# Shaping a Minibinder Against a Bacteroidota Glycosyltransferase

A tryptophan, with its broad indole ring and a ring NH able to donate a hydrogen bond, is the most distinctive residue of this site on a Bacteroidota glycosyltransferase. Around it lie a phenylalanine, several aliphatic side chains and a few arginines. The binder was a helical miniprotein of 66 residues. All the structures and binding changes described here came from a computational model, not from experimental observation.

Target sequence: MILYFTYNDQPSGVYWSQVTDVVDHMQALDGQRIRLVALVSGRGYFATRRAIHAHAPSAWVLPMVPKMRFWRWNLVLLAWACCWSRPSGIIARGVFATWMAQRMRGLGLCRRVCFDGRGAYAAEWEEYRLIDDDALIAQCRPLEHGAIHHSDMRLAVSHALVDHWRERYGWKGEEYVVIPCALGTDHARTITQGLRTSSGAAVSDPAVRSEVVLVYSGSTAGWQSFELLKRLLVPLLEAQPRLRVLFLSKPDANNQALKTLFPGRVEVRWAKPADVAAILAGCDHGLMIREDTLTNRVASPTKFAEYLAAGLPVLISAHIGDFSTTVRANDLGLVWNEGTALPPLEPTGDARRARLRAYAADHLTKSAFDTAYRRILQALS

Starting binder sequence: GPRFVLRLLKALEPDDVPNLKILIFFIKFFKDFFKRRGILSDDVEKEYEEFLRRVERKYRREKRKQ

Structure prediction before any mutation:
């Protein structure tokens, strides 16, 4: 048995596509039993447990020790889980979980530990001040060093993240795999069934379509600078009267201000997760514009695969993990640097949409990474 | 087993008041948990109780220094 261990993660669309779907995929791949162990906030615990159990019925969902300054005490909860399940290995999501898992190995409660590296943790905490506790922020870099150097295996979301481990932490090993944030299982199924059969995709006649719709789908998290996005969008909206922008998110001060500047040309729309793919399919270009920080240079945004699966070319900043290079090398959209002129944006025709969906199906589904998943399972068995 | 968890709790023994309070909670929690499941022998239960009393004395001593 292998444990997949998460600590202080929010149950969300990212958790479903990148944790519960991954556990299910790995378990189906080799028949290896994998148990999700999720330490969650005691606040709203029963609702959170119910949501996780809807996606992973066999998961062990435990209330974590309150307050991040006491995070090490969660080691005791993991030890209890290991005593009961007797795992051969632990896949630990992030630097705190990996520290706890490495202590389980040191106590003989498992044999192997895989660090699931989702980003540059110390850089993210320092750049975006994710917690108001300087002492805890300062602990992040030593913990990240230990997760990289002392794990038996590593999962990285990008090759750029592995380069960061080599450059900043002096890590020289080869015991890793790179698996970007691939599509959730339901999105992958939808691609194989063909979105073009669902909503009249064959009616996308460029001669009939007069508008070009850019969509921004995602949160306004701190590593996504709205001012940078405005410096792209305002000139484009001024230069191209047929251009429209859709913010697929909740209203906020930033997107409302832009809507006021361009009345009738900027829309803000909230949608349920189940409706997002259909809404994206009605757009022409997906926006992935982020400030140039170390956090973003190693990132694997989940929306990249989602845009391509919806048949959208991606208008992307030059430095977003591995994806900016991927866009350029495979003609998946446009790479933008501030101060660079873009060609006029055109409606996206059916042939291009089909090619982009095929690319996502071939390269950005979980099954596209089965060799890498098998390496993880073999290293932990 | 119950003795292993006790050894882990002993290895995590802190010196400061806030962390001693957390340790006391976990000693009590796991003693009760294992006893309800019928897997806590009388010998190991005595070990839990002995450790709890020592940590409670340490907690009171450290609290008086504040």
């Amino acid at each position: 048995m292998i444990l997949y261990f998460t600590y202080n993660d929010q149950p969300s669309g990212v958790y479903w596509s990148q944790v519960t779907d991954v556990v299910d995929h790995m378990q189906a791949l080799d028949g290896q039993r994998i148990r999700l162990v999720a330490l969650v906030s005691g606040r709203g615990y029963f609702a959170t447990r119910r949501a996780i159990h809807a996606h992973a019925p066999s998961a062990w969902v435990l209330p974590m020790v309150p307050k991040m300054r006491f995070w090490r005490w969660n080691l005791v909860l993991l030890a209890w889980a290991c005593c009961w399940s007797r795992p051969s290995g632990i896949i630990a999501r992030g630097v705190f979980a990996t520290w706890m898992a490495q202590r389980m190995r040191g106590l003989g409660l498992c044999r192997r530990v895989c660090f699931d590296g989702r980003g540059a943790y110390a850089a993210e905490w320092e750049e975006y001040r994710l917690i108001d506790d300087d002492a805890l922020i300062a602990q992040c870099r030593p913990l990240e060093h230990g997760a990289i150097h002392h794990s038996d295996m590593r999962l990285a979301v990008s090759h750029a993240l592995v380069d960061h481990w080599r450059e900043r932490y002096g890590w020289k090993g080869e015991e890793y795999v790179v698996i970007p944030c691939a599509l959730g299982t339901d999105h992958a199924r939808t691609i194989t069934q063909g979105l073009r059969t669902s909503s009249g995709a064959a009616v996308s006649d460029p001669a009939v379509r007069s508008e070009v719709v850019l969509v921004y789908s995602g949160s306004t998290a701190g590593w996504q600078s709205f001012e940078l996005l405005k410096r792209l969008l305002v000139p484009l909206l001024e230069a191209q009267p047929r251009l429209r922008v859709l913010f697929l998110s909740k209203p906020d001060a930033n997107n409302q201000a832009l809507k006021t500047l361009f009345p009738g040309r900027v829309e803000v729309r909230w949608a349920k997760p189940a409706d997002v793919a259909a809404i994206l399919a009605g757009c022409d270009h997906g926006l992935m514009i982020r400030e140039d920080t170390l956090t973003n240079r190693v990132a694997s945004p989940t929306k990249f695969a989602e845009y391509l699966a919806a048949g959208l070319p991606v208008l992307i900043s030059a430095h977003i993990g591995d994806f900016s290079t991927t866009v350029r090398a495979n003609d998946l959209g446009l790479v933008w640097n501030e101060g660079t002129a873009l060609p006029p944006l055109e409606p996206t025709g059916d042939a291009r949409r089909a090619r982009l969906r095929a690319y996502a199906a071939d390269h950005l589904t979980k099954s596209a990474f089965d060799t890498a998943y098998r390496r993880i399972l073999q290293a932990l068995s | 087993g119950p003795r292993f968890v006790l050894r882990l709790l002993k290895a995590l023994e802190p010196d400061d008041v806030p962390n001693l309070k957390i340790l006391i909670f976990f000693i009590k929690f796991f003693k009760d948990f294992f006893k309800r499941r019928g897997i806590l022998s009388d010998d190991v239960e005595k070990e839990y109780e002995e450790f709890l009393r020592r940590v409670e004395r340490k907690y009171r001593r450290e609290k008086r220094k504040q």

In the starting model, the binder's first helix placed Phe4, Leu8, Leu9 and Leu12 against a hydrophobic stretch of the target that included Leu75, Val76, Leu107 and Leu109. The following loop and second helix gathered around the target's Phe70 and Trp73 and extended to its Trp80. Each new design was made from, and compared with, the best one so far, called the working design.

## Design 1: Asp32 to Asn

The binder's Asp32, in the second helix, had no lasting contact with the target. It was changed to Asn, which has nearly the same shape but no charge.

Predicted binding was weaker, and the model could not place the variant on the target with confidence. The contacts offered no explanation, and the starting sequence remained the working design.

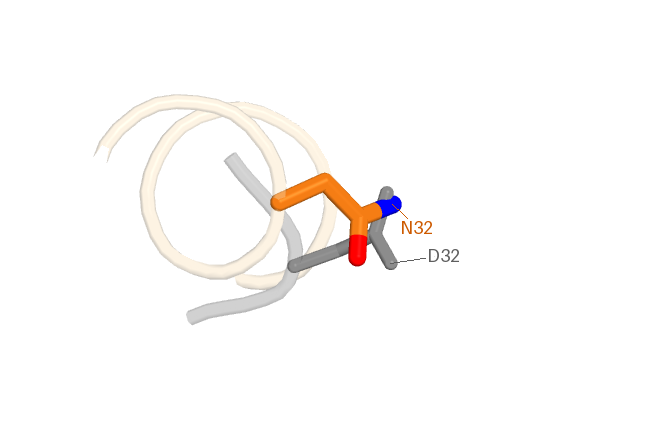
Close-up of binder Asp32 to Asn, with the old side chain gray and the new one orange; target residues, blue in these close-ups, are too distant to appear here. Here and below, any dashes link polar atoms that lie close in one sampled model; the text follows the consensus of the predictions, so the two can differ.

## Design 2: Ile22 to Ala

Ile22, also in the binder's second helix, rested against the target's Phe70 and Trp73. Substitution with Ala cut it back to a methyl group.

This design came out behind in the prediction and was set aside. Its placement was uncertain, so no new contacts could be assigned. Alanine was probably too small to cover the aromatic surface that isoleucine had reached.

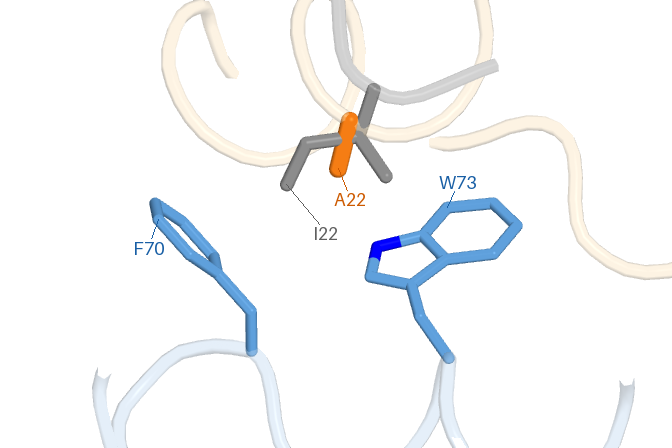
Binder Ile22 to Ala, shown with target Phe70 and Trp73.

## Design 3: Ile22 to Tyr

The same binder isoleucine, lying against target Phe70 and Trp73, was next replaced by the larger, aromatic Tyr.

The variant was expected to be a weaker binder, and it too lacked a reliable binding arrangement. With both a smaller and a larger residue disfavored, a reasonable inference was that this space suited a medium-sized aliphatic side chain. Ile22 stayed.

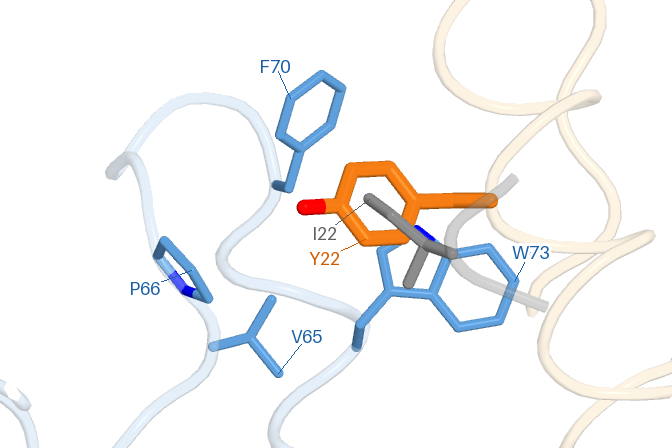
Binder Ile22 to Tyr, shown with target Val65, Pro66, Phe70 and Trp73.

## Design 4: Pro14 to Leu and Leu23 to Ile

Two binder substitutions were made together: Pro14 to Leu in the loop, and Leu23 to Ile in the second helix. Both original residues touched the target's Trp73.

Predicted affinity was lower, with no dependable model of the complex, and neither change was kept. Losing proline could have loosened the loop, or isoleucine's branching near the backbone could have altered the fit of the helix. The effects of the two could not be separated.

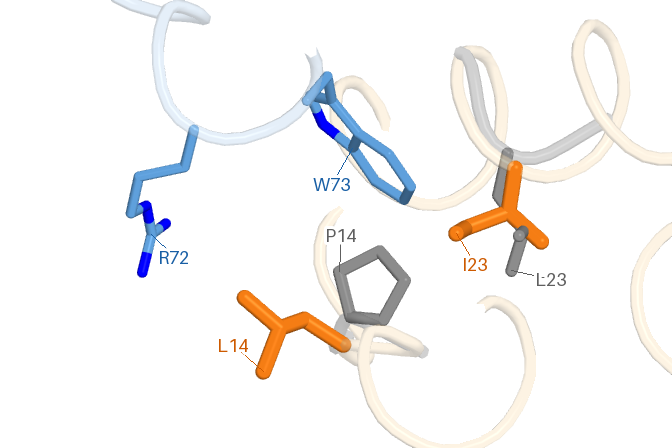
Binder Pro14 to Leu and Leu23 to Ile near target Arg72 and Trp73, with the variant laid onto the earlier design's pose.

## Design 5: Asn19 to Ser and Arg37 to Lys

The binder's Asn19, in the second helix, lay against target Phe70 and hydrogen-bonded to Trp73. Arg37, farther along that helix, only grazed target Trp84. They became Ser and Lys, respectively.

The pair was predicted to strengthen binding, and this variant became the working design. Ser19 kept the hydrogen bond to Trp73 without the Phe70 contact, while Lys37 made no persistent contact.

The binder also shifted on the target. Its Arg7 now met Leu107, its Leu8 met Leu75, and the backbone of its Ala11 formed a hydrogen bond with Arg103. In exchange, binder Phe4 left Cys83, and Leu8 and Leu9 drew away from Val76. The shorter serine may have permitted this new seating, although this design alone could not assign credit to either substitution.

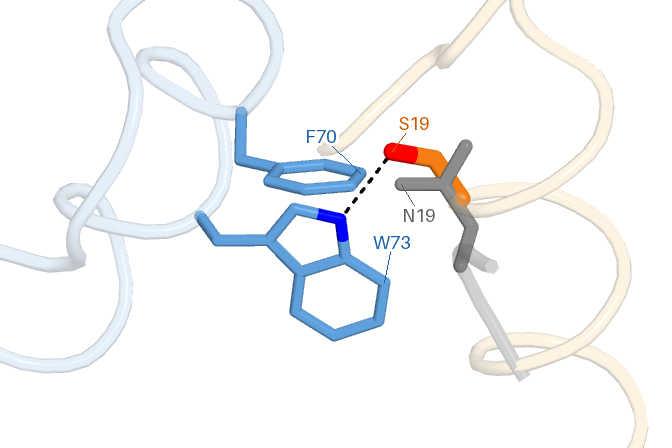
Binder Asn19 to Ser, shown with target Phe70 and Trp73.

## Design 6: Asp32 to Asn

The substitution of Asn for binder Asp32 was repeated, now in the presence of Ser19 and Lys37. The aspartate still had no regular partner on the target.

This time predicted binding was much stronger, and Asn32 joined the working design. It made no lasting target contact either, so the interface did not explain the gain. The same substitution had gone the opposite way in Design 1, a warning that a predicted effect can depend on the rest of the sequence.

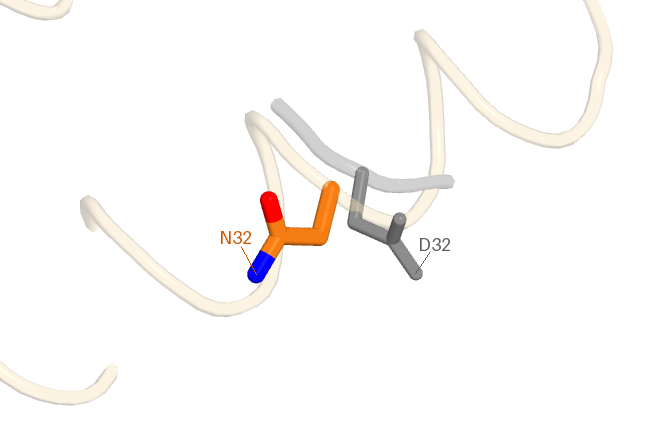
Binder Asp32 to Asn, with no target residue near enough to be drawn.

## Design 7: Leu12 to Tyr

Leu12, in the binder's first helix, nestled against target Trp73 and Leu75. It was changed to Tyr.

The design fell far behind in the prediction and was dropped. No trustworthy placement emerged. A rigid ring with a polar hydroxyl may have been too large for a hydrophobic space that leucine already filled.

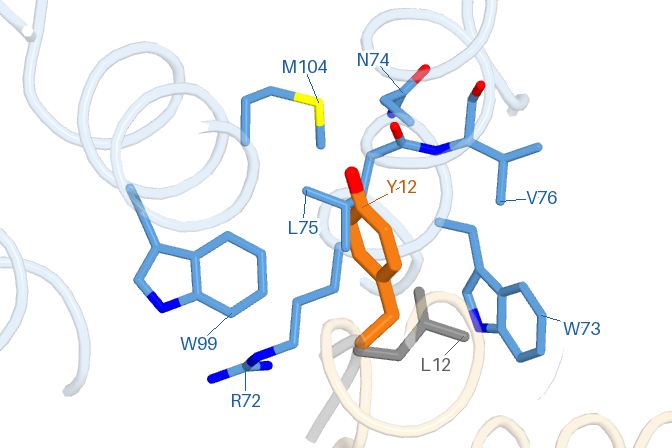
Binder Leu12 to Tyr, laid onto the earlier design's pose, among target Arg72, Trp73, Asn74, Leu75, Val76, Trp99 and Met104.

## Design 8: Arg7 to Met

The binder's Arg7, in the first helix, lay along target Leu107 and hydrogen-bonded to the backbone of Gly106. Its replacement, Met, is also long and flexible but is uncharged.

Predicted affinity was much lower, so Arg7 was retained. Met7 preserved the Leu107 contact but not the hydrogen bond. Backbone carbonyls at the end of a helix are good partners for arginine's guanidinium group, and methionine has no equivalent donor, which probably accounted for the loss.

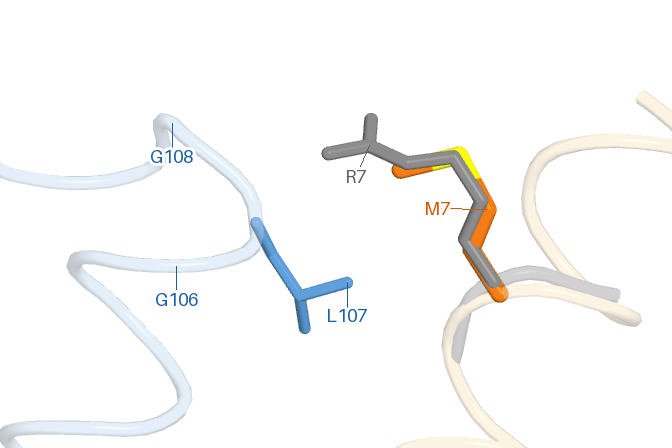
Binder Arg7 to Met, shown with target Gly106, Leu107 and Gly108.

## Design 9: Leu8 to Ile

Neighboring Leu8 of the binder made only light contact with target Leu75, Val76, Ala79 and Leu107. It was exchanged for its isomer, Ile.

This substitution was predicted to weaken binding and was not carried forward. Ile8 still brushed Leu75, Val76 and Leu107, but no longer Ala79. Branching closer to the backbone may have reduced its reach, and isoleucine is also somewhat less favorable in a helix.

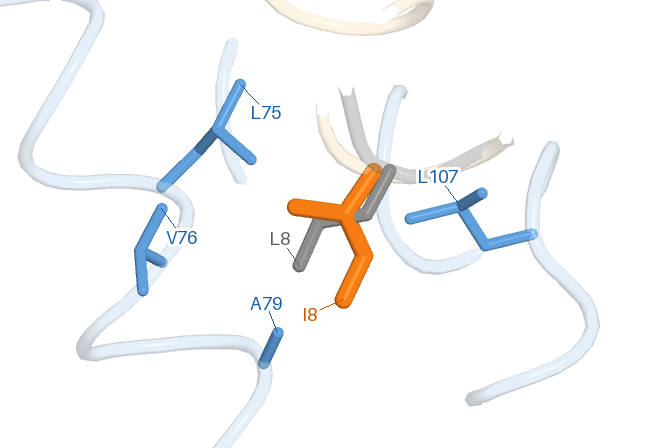
Binder Leu8 to Ile, shown with target Leu75, Val76, Ala79 and Leu107.

## Design 10: Pro14 to Val

By this stage, Pro14 in the binder's loop only skimmed the target's Arg72. It was replaced by Val, with no accompanying substitution.

The variant was expected to be a much stronger binder and became the working design. Val14 settled against both Arg72 and Trp73. Elsewhere, the binder's Ala11 lost its backbone hydrogen bond to Arg103, and its Leu23 eased away from Trp73.

Valine's compact branched side chain probably fitted well against the indole and the hydrocarbon stem of the arginine. Hydrophobicity alone might not have been sufficient, since leucine had appeared here in the less favorable Design 4, though with a second substitution and in an earlier sequence.

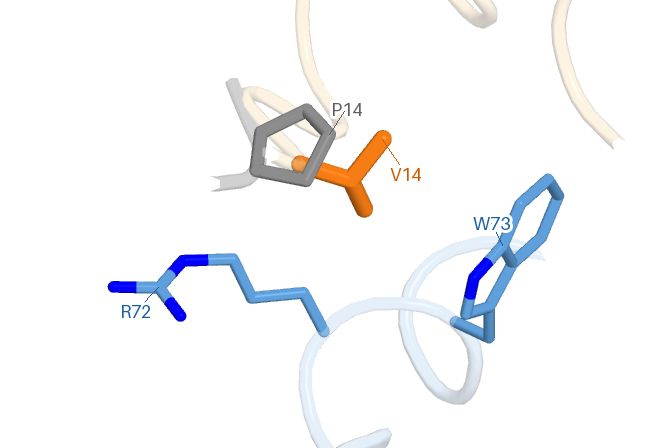
Binder Pro14 to Val, shown with target Arg72 and Trp73.

## Design 11: Leu23 to Lys

Binder Leu23, in the second helix, now had only a glancing contact with target Trp73. It was changed to the longer, positively charged Lys.

Predicted binding was far weaker, and the leucine stayed. Lys23 actually made fuller contact with Trp73, so added contact did not guarantee a better prediction. A charge may have been costly in these hydrophobic surroundings, or leucine may have helped support the binder's own fold.

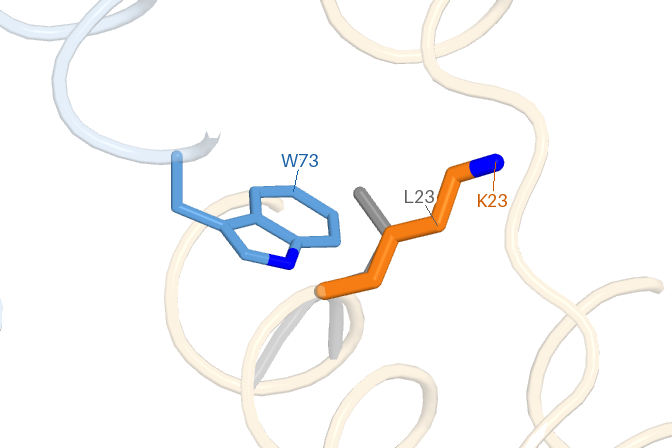
Binder Leu23 to Lys beside target Trp73, with the old binder laid onto the new pose.

## Design 12: Ser19 to Asn

The binder's Ser19 both touched target Trp73 and hydrogen-bonded to it. Returning it to Asn, with Lys37 left in place, reversed half of Design 5.

The reversal came out far behind in the prediction, so Ser19 was kept. Asn19 maintained the hydrogen bond but lost the close packing. Binder Ile22 gained contact with Phe70, and Leu23 with Trp73. However, binder Arg7 moved its hydrogen bond from the backbone of Gly106 to that of Leu107, and binder Glu13 lost a salt bridge with Arg103.

This isolated the value of serine, at least in this sequence. Since both residues could hydrogen-bond to Trp73, serine's advantage probably lay in its small size and the seating that allowed.

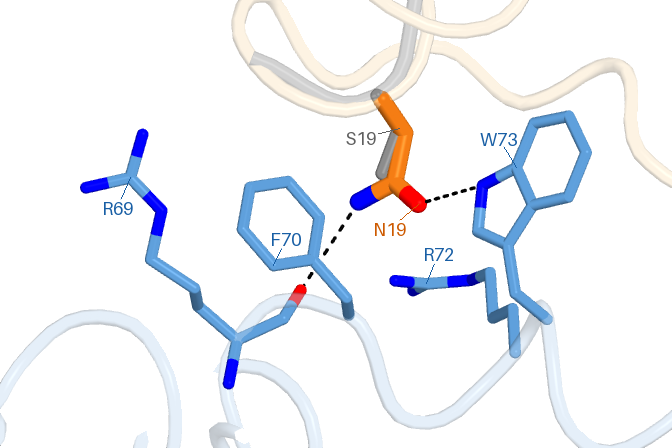
Binder Ser19 to Asn near target Arg69, Phe70, Arg72 and Trp73, with the old binder laid onto the new pose.

## Design 13: Leu23 to Asn

Binder Leu23, still at the fringe of target Trp73, was replaced by Asn, which is similar in size but polar.

Predicted affinity was much lower, the model found no convincing placement, and the working design stood. Asparagine is both less hydrophobic and a poorer helix former than leucine. Every design that altered this position had fared worse, including the paired one with isoleucine, suggesting a structural role that leucine's slight target contact did not reveal.

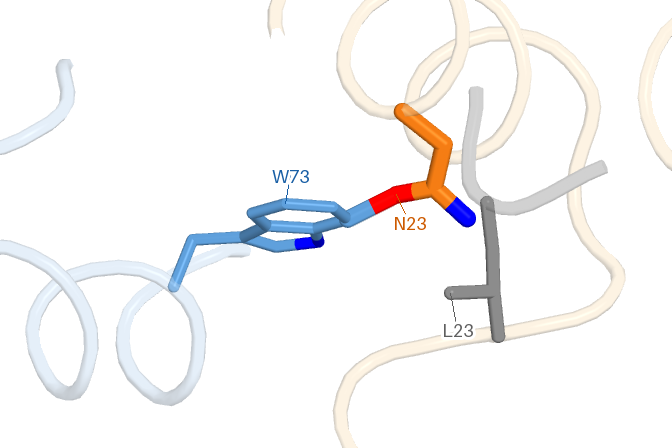
Binder Leu23 to Asn, shown with target Trp73.

## What the predictions favored at this site

The best design overall was Design 10, which carried Pro14 to Val, Asn19 to Ser, Asp32 to Asn and Arg37 to Lys. It was expected to be a much stronger binder than the starting sequence, and its interface was modelled with confidence.

Final binder sequence: GPRFVLRLLKALEVDDVPSLKILIFFIKFFKNFFKRKGILSDDVEKEYEEFLRRVERKYRREKRKQ

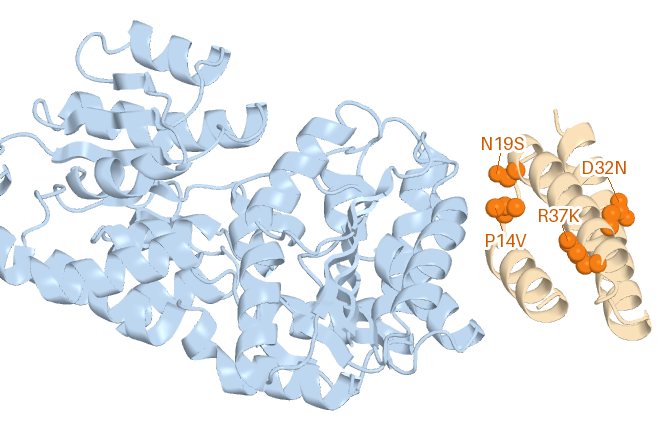
The whole final complex, with the target pale blue, the binder pale orange and the side chains that differ from the start as orange spheres.

The target's Trp73 was the center of the interface, surrounded by binder Leu12, Val14, Ser19, Ile22 and Phe26. The predictions favored medium-sized aliphatic side chains at positions 12 and 22, compact valine at 14, and a small hydrogen-bonding residue at 19. Binder Asp16 and Pro18 covered the nearby Phe70, though neither was varied.

Along the first helix, the predictions favored Arg7, which reached the backbone of target Gly106, and Leu8, which lay against target Leu75 and Ala79. Also unvaried were binder Phe4 against target Leu109, Ala11 against Arg103, and Glu13, which touched Trp99 and formed the salt bridge with Arg103. Asn32 was preferred only in the later sequence, for reasons the contacts did not show, and Lys37 was never tested alone.

The substitutions to avoid, according to the predictions, were tyrosine at 12 or 22, alanine at 22, isoleucine at 8, methionine at 7, asparagine at 19, and a polar or charged residue in place of Leu23. Overall, they favored a close, mostly hydrophobic fit around the tryptophan, held in position by a few well-placed polar contacts.